# Shaping a nanobody to a DUF2188 protein

The surface this nanobody covers is formed by a helix, the strands beside it and nearby loops, and it mixes aromatic, aliphatic and charged side chains. It belongs to a DUF2188 domain-containing protein from an unclassified Sphingomonas. All structures and binding outcomes here are computed, and none comes from an experiment.

Target sequence: MGQALYYVVSDDGRWKVRHSGADYPYLTRPMALSAAIDAAHSSGSRGHEAEVLVQDEGGAWHTEWAYGRDPYPPED

Starting nanobody: QVQLVESGGGLVQPGGRLRLSCAASGFIGNVYIVQWYRQSPGTERELVAAINIRNGRADYGDSVKGRFTISRDNAKTTVYLEMNSLKPEDTATYYCSALKALRQYWGRGTQVTVSS

Residues are numbered sequentially along each chain, without an antibody numbering scheme. Each trial alters the template, the best design so far, and is judged against it. Substitutions are always in the binder.

## CDR2 and the start of the helix

What does tyrosine in place of Arg57 do? This CDR2 arginine only grazes the target's Pro30 and Met31. The result is a predicted loss, and the template stays. The ring packs against both residues, so the contacts do not explain the decline.

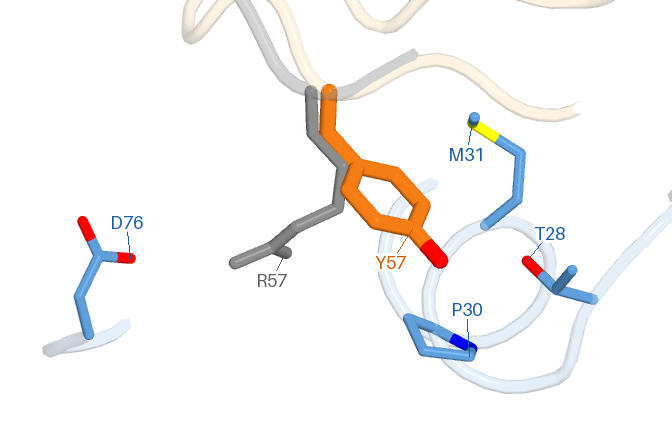
Tyrosine in place of Arg57 near the target's Pro30 and Met31, with the old side chain gray, the new one orange and target residues blue. These views use one predicted model apiece and draw its polar contacts as dashes; the text counts only contacts that most of the models share.

How does leucine in place of Asp59 fare? The aspartate, also in CDR2, lies against the target's Leu27, Thr28 and Met31 and hydrogen-bonds to Thr28. Leucine is predicted to impair binding severely and is dropped. No reliable pose emerges, perhaps because leucine, though similar in size, cannot make that hydrogen bond.

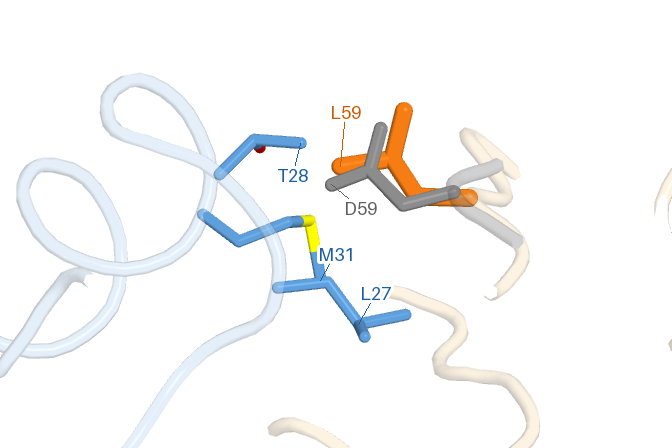
Leucine in place of Asp59, beside the target's Leu27, Thr28 and Met31.

## The helix and its neighboring strands

What follows from arginine in place of Ile33, with glycine in place of both Ala101 and Leu102? In CDR1, Ile33 rests on the target's Met31 and Ala35. In CDR3, the Ala101 backbone hydrogen-bonds to the target's Asp38, and Leu102 contacts its Tyr6, Val17, Tyr24, Ala35 and Ala39. The set brings a large predicted loss and is discarded. The model cannot place this binder confidently. Burying a charge, losing packing or loosening the loop could each be responsible.

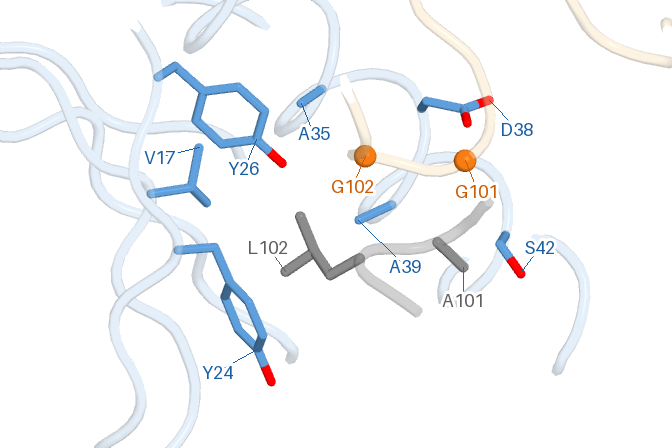
Glycine in place of Ala101 and Leu102, near the target's Val17, Tyr24, Asp38 and Ala39.

What about phenylalanine in place of Leu102, in that same largely hydrophobic pocket? Predicted binding is about unchanged, so leucine stays. The ring touches the target's Tyr6, His19 and Ala39, and its backbone hydrogen-bonds to Tyr24. The binder's Arg54 gains a salt bridge to the target's Asp38. One set of contacts seems to be traded for another of similar worth.

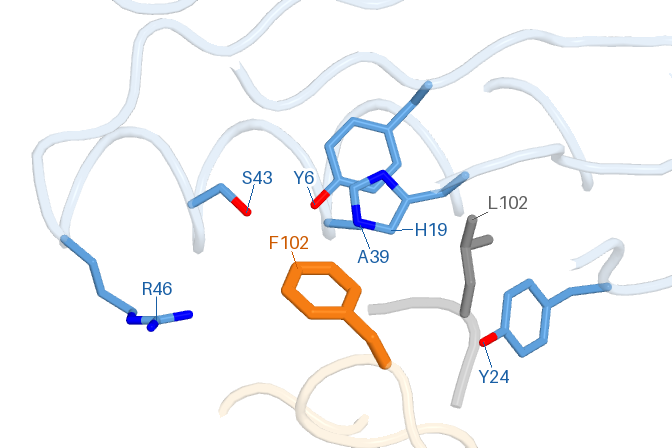
Phenylalanine in place of Leu102 near the target's Tyr6, His19, Tyr24 and Ala39, with the old binder laid onto the new pose.

How does the binder take tyrosine in place of Ile33 and tryptophan in place of Asp59? Both original residues touch the target's Met31, and Asp59 bonds to its Thr28. This variant is far less likely to bind, by the model, and is set aside. It has no dependable pose. Two large rings may crowd the helix, and the aspartate is again missing.

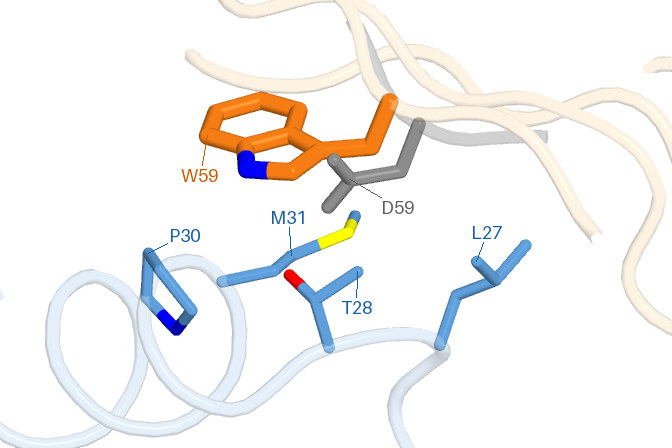
Tryptophan in place of Asp59, by the target's Leu27, Thr28, Pro30 and Met31.

## The margin of CDR2

What comes of phenylalanine in place of Ile51 and threonine in place of Ala58? Ile51 brushes the target's Met31, while Ala58 has no lasting contact. The pair gives a predicted gain and enters the template. The new residues touch the target no more than the old, leaving the gain unexplained by contacts. An effect on loop shape is possible.

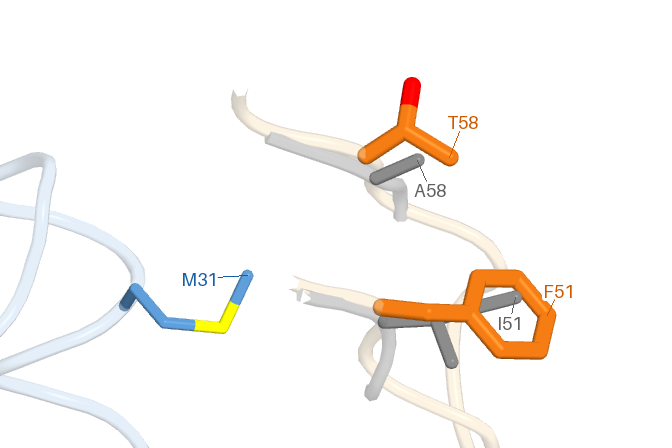
Phenylalanine in place of Ile51 and threonine in place of Ala58, with the target's Met31.

## CDR1 and CDR3 along the helix

What is the effect of threonine in place of Ile33 and arginine in place of Leu102? These residues supply nonpolar packing on the target's helix and in the adjoining pocket. The variant is predicted to bind much worse and is not kept. No convincing pose is found. A long, charged arginine may suit the pocket poorly, though threonine could share the blame.

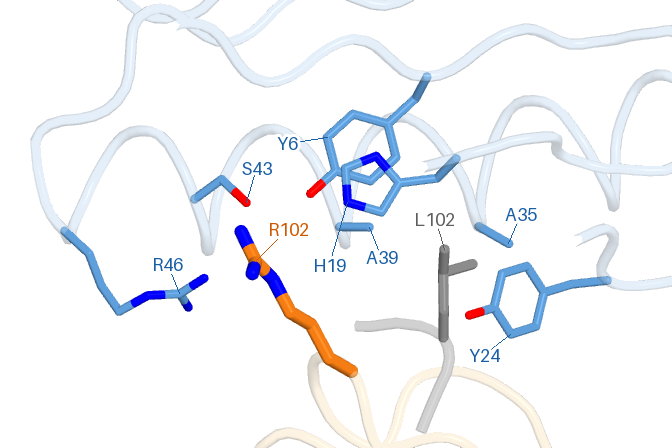
Arginine in place of Leu102 near the target's Tyr6, Tyr24 and Ala39, with the variant laid onto the earlier pose.

What happens with lysine in place of Val31? This CDR1 valine makes no consistent contact with the target. Lysine is predicted to improve binding and joins the template. It reaches the target's Asp38 and Tyr72 and hydrogen-bonds to His41, plausibly putting an idle position to work. The binder's Asn52 and Arg54 gain hydrogen bonds to the target's Ser34, while Tyr32 and Ala101 lose their links to its Asp38.

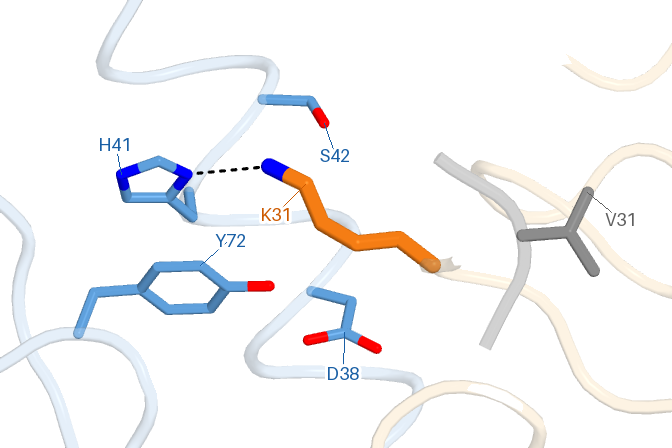
Lysine in place of Val31, among the target's Asp38, His41, Ser42 and Tyr72.

And tyrosine in place of Lys31, which now meets the target's Asp38, His41 and Tyr72? The design is predicted to bind more weakly, so lysine remains. Tyrosine finds no stable contact, and the binder's Arg54 and Asn55 lose hydrogen bonds to the target's Ser34. The rigid ring probably fits this polar patch poorly.

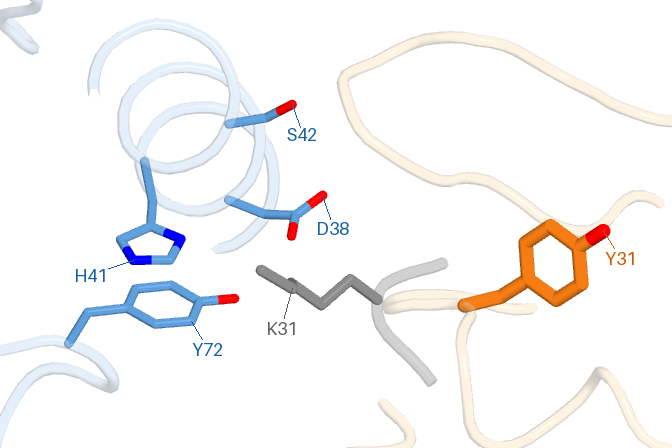
Tyrosine in place of Lys31, with the target's Asp38, His41, Ser42 and Tyr72.

How do valine in place of Ile33, aspartate in place of Ala101 and threonine in place of Leu102 work together? In this template, Ile33 touches the target's Tyr26, Met31 and Ala35, and Ala101 skims its Ala39. Leu102 occupies the pocket, its backbone bonded to the target's Tyr24. The trio is predicted to bind more tightly and becomes the template. Val33 keeps the target's Tyr26 and Met31, Asp101 hydrogen-bonds to its Ser42, and Thr102 meets its Tyr6, His19 and Tyr24, retaining the backbone bond. The new hydrogen bond or a more compact fit may help, but no substitution can be credited alone.

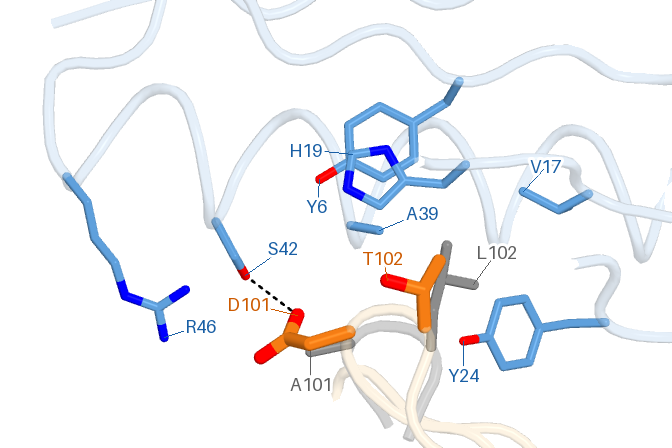
Aspartate in place of Ala101 and threonine in place of Leu102, near the target's Tyr6, His19, Tyr24 and Ser42.

## Around the target's tyrosines

What results from aspartate in place of Asn55, phenylalanine in place of Leu99 and serine in place of Arg103? Asn55 lightly touches the target's Ser34 and Asp76. In CDR3, Leu99 lies on the target's Tyr24 and Tyr26, and Arg103 grazes that Tyr24. A predicted loss leaves the template unchanged. Asp55 bonds to the target's Ser34, but Phe99 loses Tyr26, and Ser103 and Thr102 no longer rest against Tyr24. Thinner packing on the tyrosines may outweigh the added bonding.

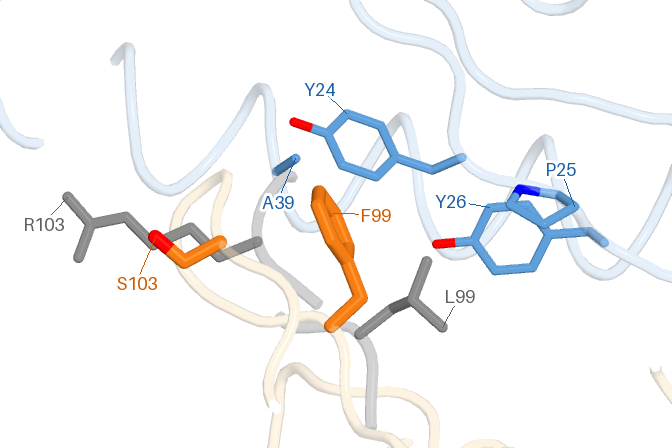
Phenylalanine in place of Leu99 and serine in place of Arg103, beside the target's Tyr24 and Tyr26.

What do leucine in place of Val33 and isoleucine in place of Thr102 bring? Valine touches the target's Tyr26 and Met31, and threonine its Tyr6, His19 and Tyr24. The pair is predicted to impair binding and is left behind. Leu33 keeps the same partners, while Ile102 trades the target's His19 for Val17 and Ala39. Contacts also grow elsewhere, so they offer no clear explanation.

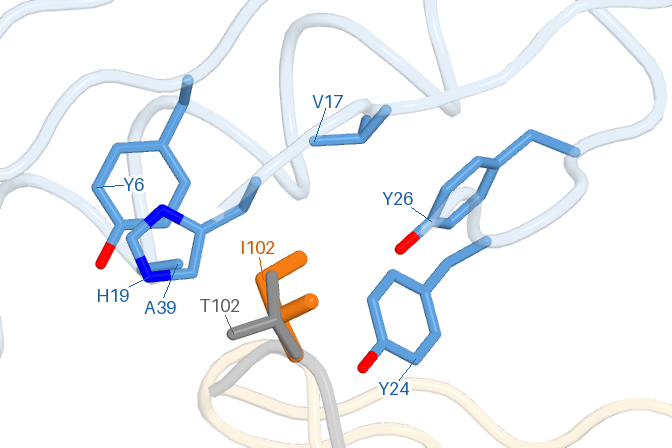
Isoleucine in place of Thr102, among the target's Tyr6, Val17, His19, Tyr24 and Ala39.

## The rim and the pocket

What does threonine in place of Lys31 change? Here lysine lies against the target's Asp38 and Tyr72 and hydrogen-bonds to His41 and Ser42. Predicted binding holds about level, and lysine stays. Threonine retains only the Asp38 contact, suggesting that neither the charge nor those hydrogen bonds are essential.

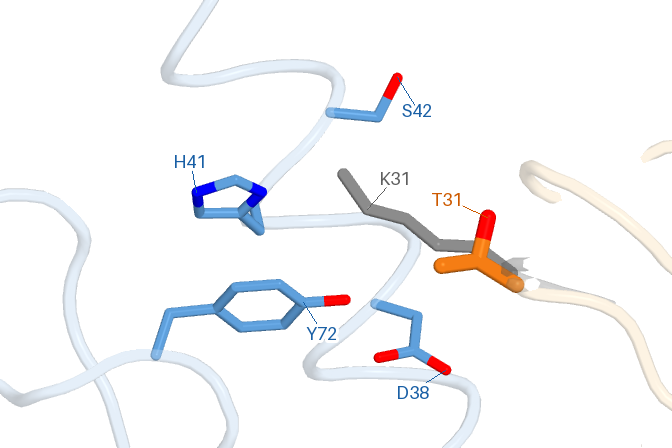
Threonine in place of Lys31, with the target's Asp38, His41, Ser42 and Tyr72.

How about arginine in place of Asn55 and tyrosine in place of Thr102? Asn55 sits at the rim by the target's Ser34, and Thr102 meets its Tyr6, His19 and Tyr24. The variant is predicted to bind worse and is not adopted. Arg55 hardly reaches the target. Tyr102 spreads across the pocket and hydrogen-bonds to the target's Tyr26, which the binder's Val33 and Leu99 stop touching. The ring may displace useful packing, although arginine's part is untested.

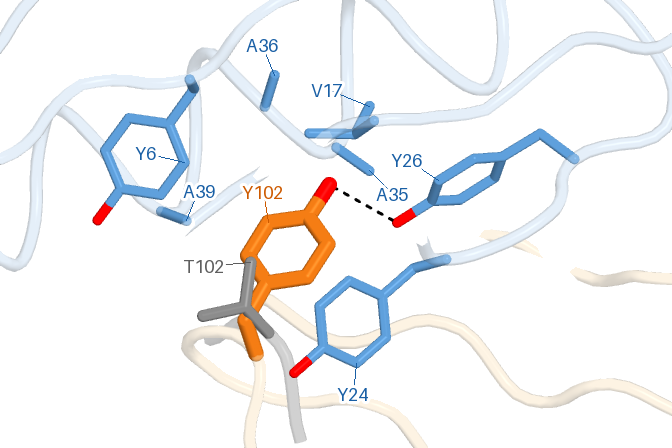
Tyrosine in place of Thr102, amid the target's Tyr6, Val17, Tyr24, Tyr26 and Ala39.

What of arginine in place of Lys31, the residue facing the target's Asp38, His41, Ser42 and Tyr72? The model sees little difference in binding, and the template stands. Arginine keeps all these partners except His41, so it appears to do much the same job.

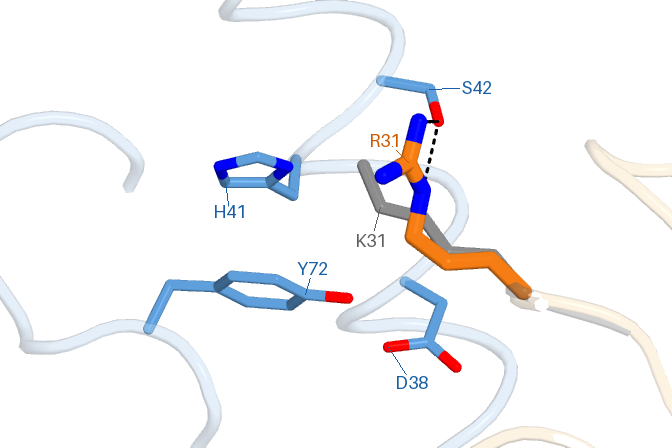
Arginine in place of Lys31, near the target's Asp38, His41, Ser42 and Tyr72.

What does asparagine in place of Arg57 do? In this template, arginine packs against the target's Pro30 and Met31. There is no clear predicted gain or loss, so arginine is retained. Asparagine only brushes Met31. Together with the tyrosine result, this suggests that packing here adds little.

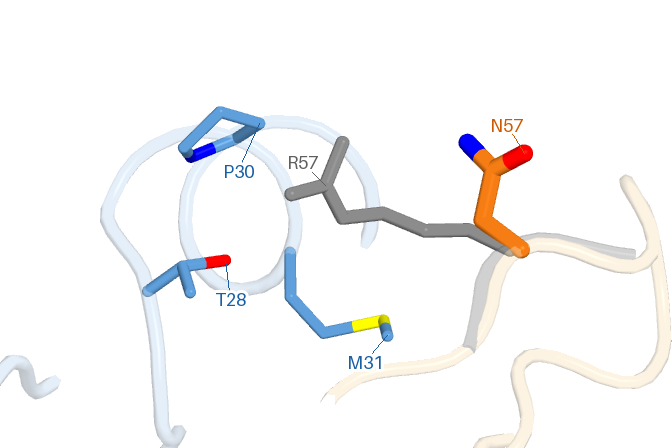
Asparagine in place of Arg57, by the target's Thr28, Pro30 and Met31.

## What this surface wants

The best design carries Lys31, Val33, Phe51, Thr58, Asp101 and Thr102. It is predicted to bind far better than the starting nanobody, with a confidently modelled interface.

Final nanobody: QVQLVESGGGLVQPGGRLRLSCAASGFIGNKYVVQWYRQSPGTERELVAAFNIRNGRTDYGDSVKGRFTISRDNAKTTVYLEMNSLKPEDTATYYCSALKDTRQYWGRGTQVTVSS

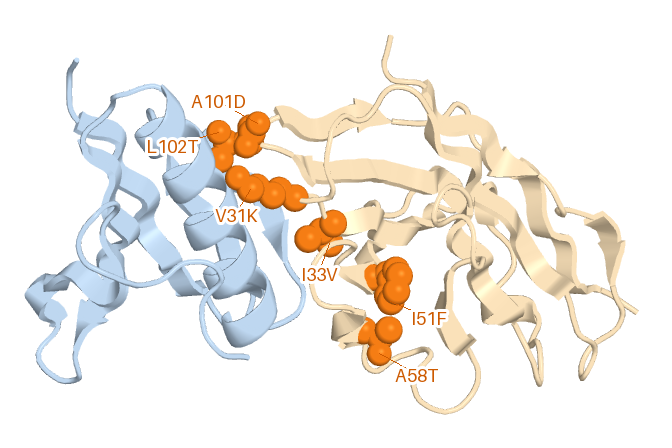
The final complex, with the target pale blue, the binder pale orange and side chains that differ from the start as orange spheres.

The predictions favor aspartate at binder position 59, bonded to the target's Thr28, and modest aliphatic residues at 33 and 99, against its Met31, Tyr24 and Tyr26. Position 31, facing the target's Asp38, accepts lysine, arginine or threonine. Compact Thr102, its backbone bonded to the target's Tyr24, is favored in combination with Val33 and Asp101, which bonds to the target's Ser42. Phe51 and Thr58 help as a pair. The binder's Gln35, Leu47, Asn52 and Arg54 also make contact but are untested.

The predictions argue against replacing Asp59 with a hydrophobic residue and against tyrosine at 31 or 57. Less certainly, since these come only in combinations, they disfavor bulk or charge at 33, glycine or arginine at 102, and changes that disturb packing on the target's tyrosines. More contacts alone do not reliably improve predicted binding.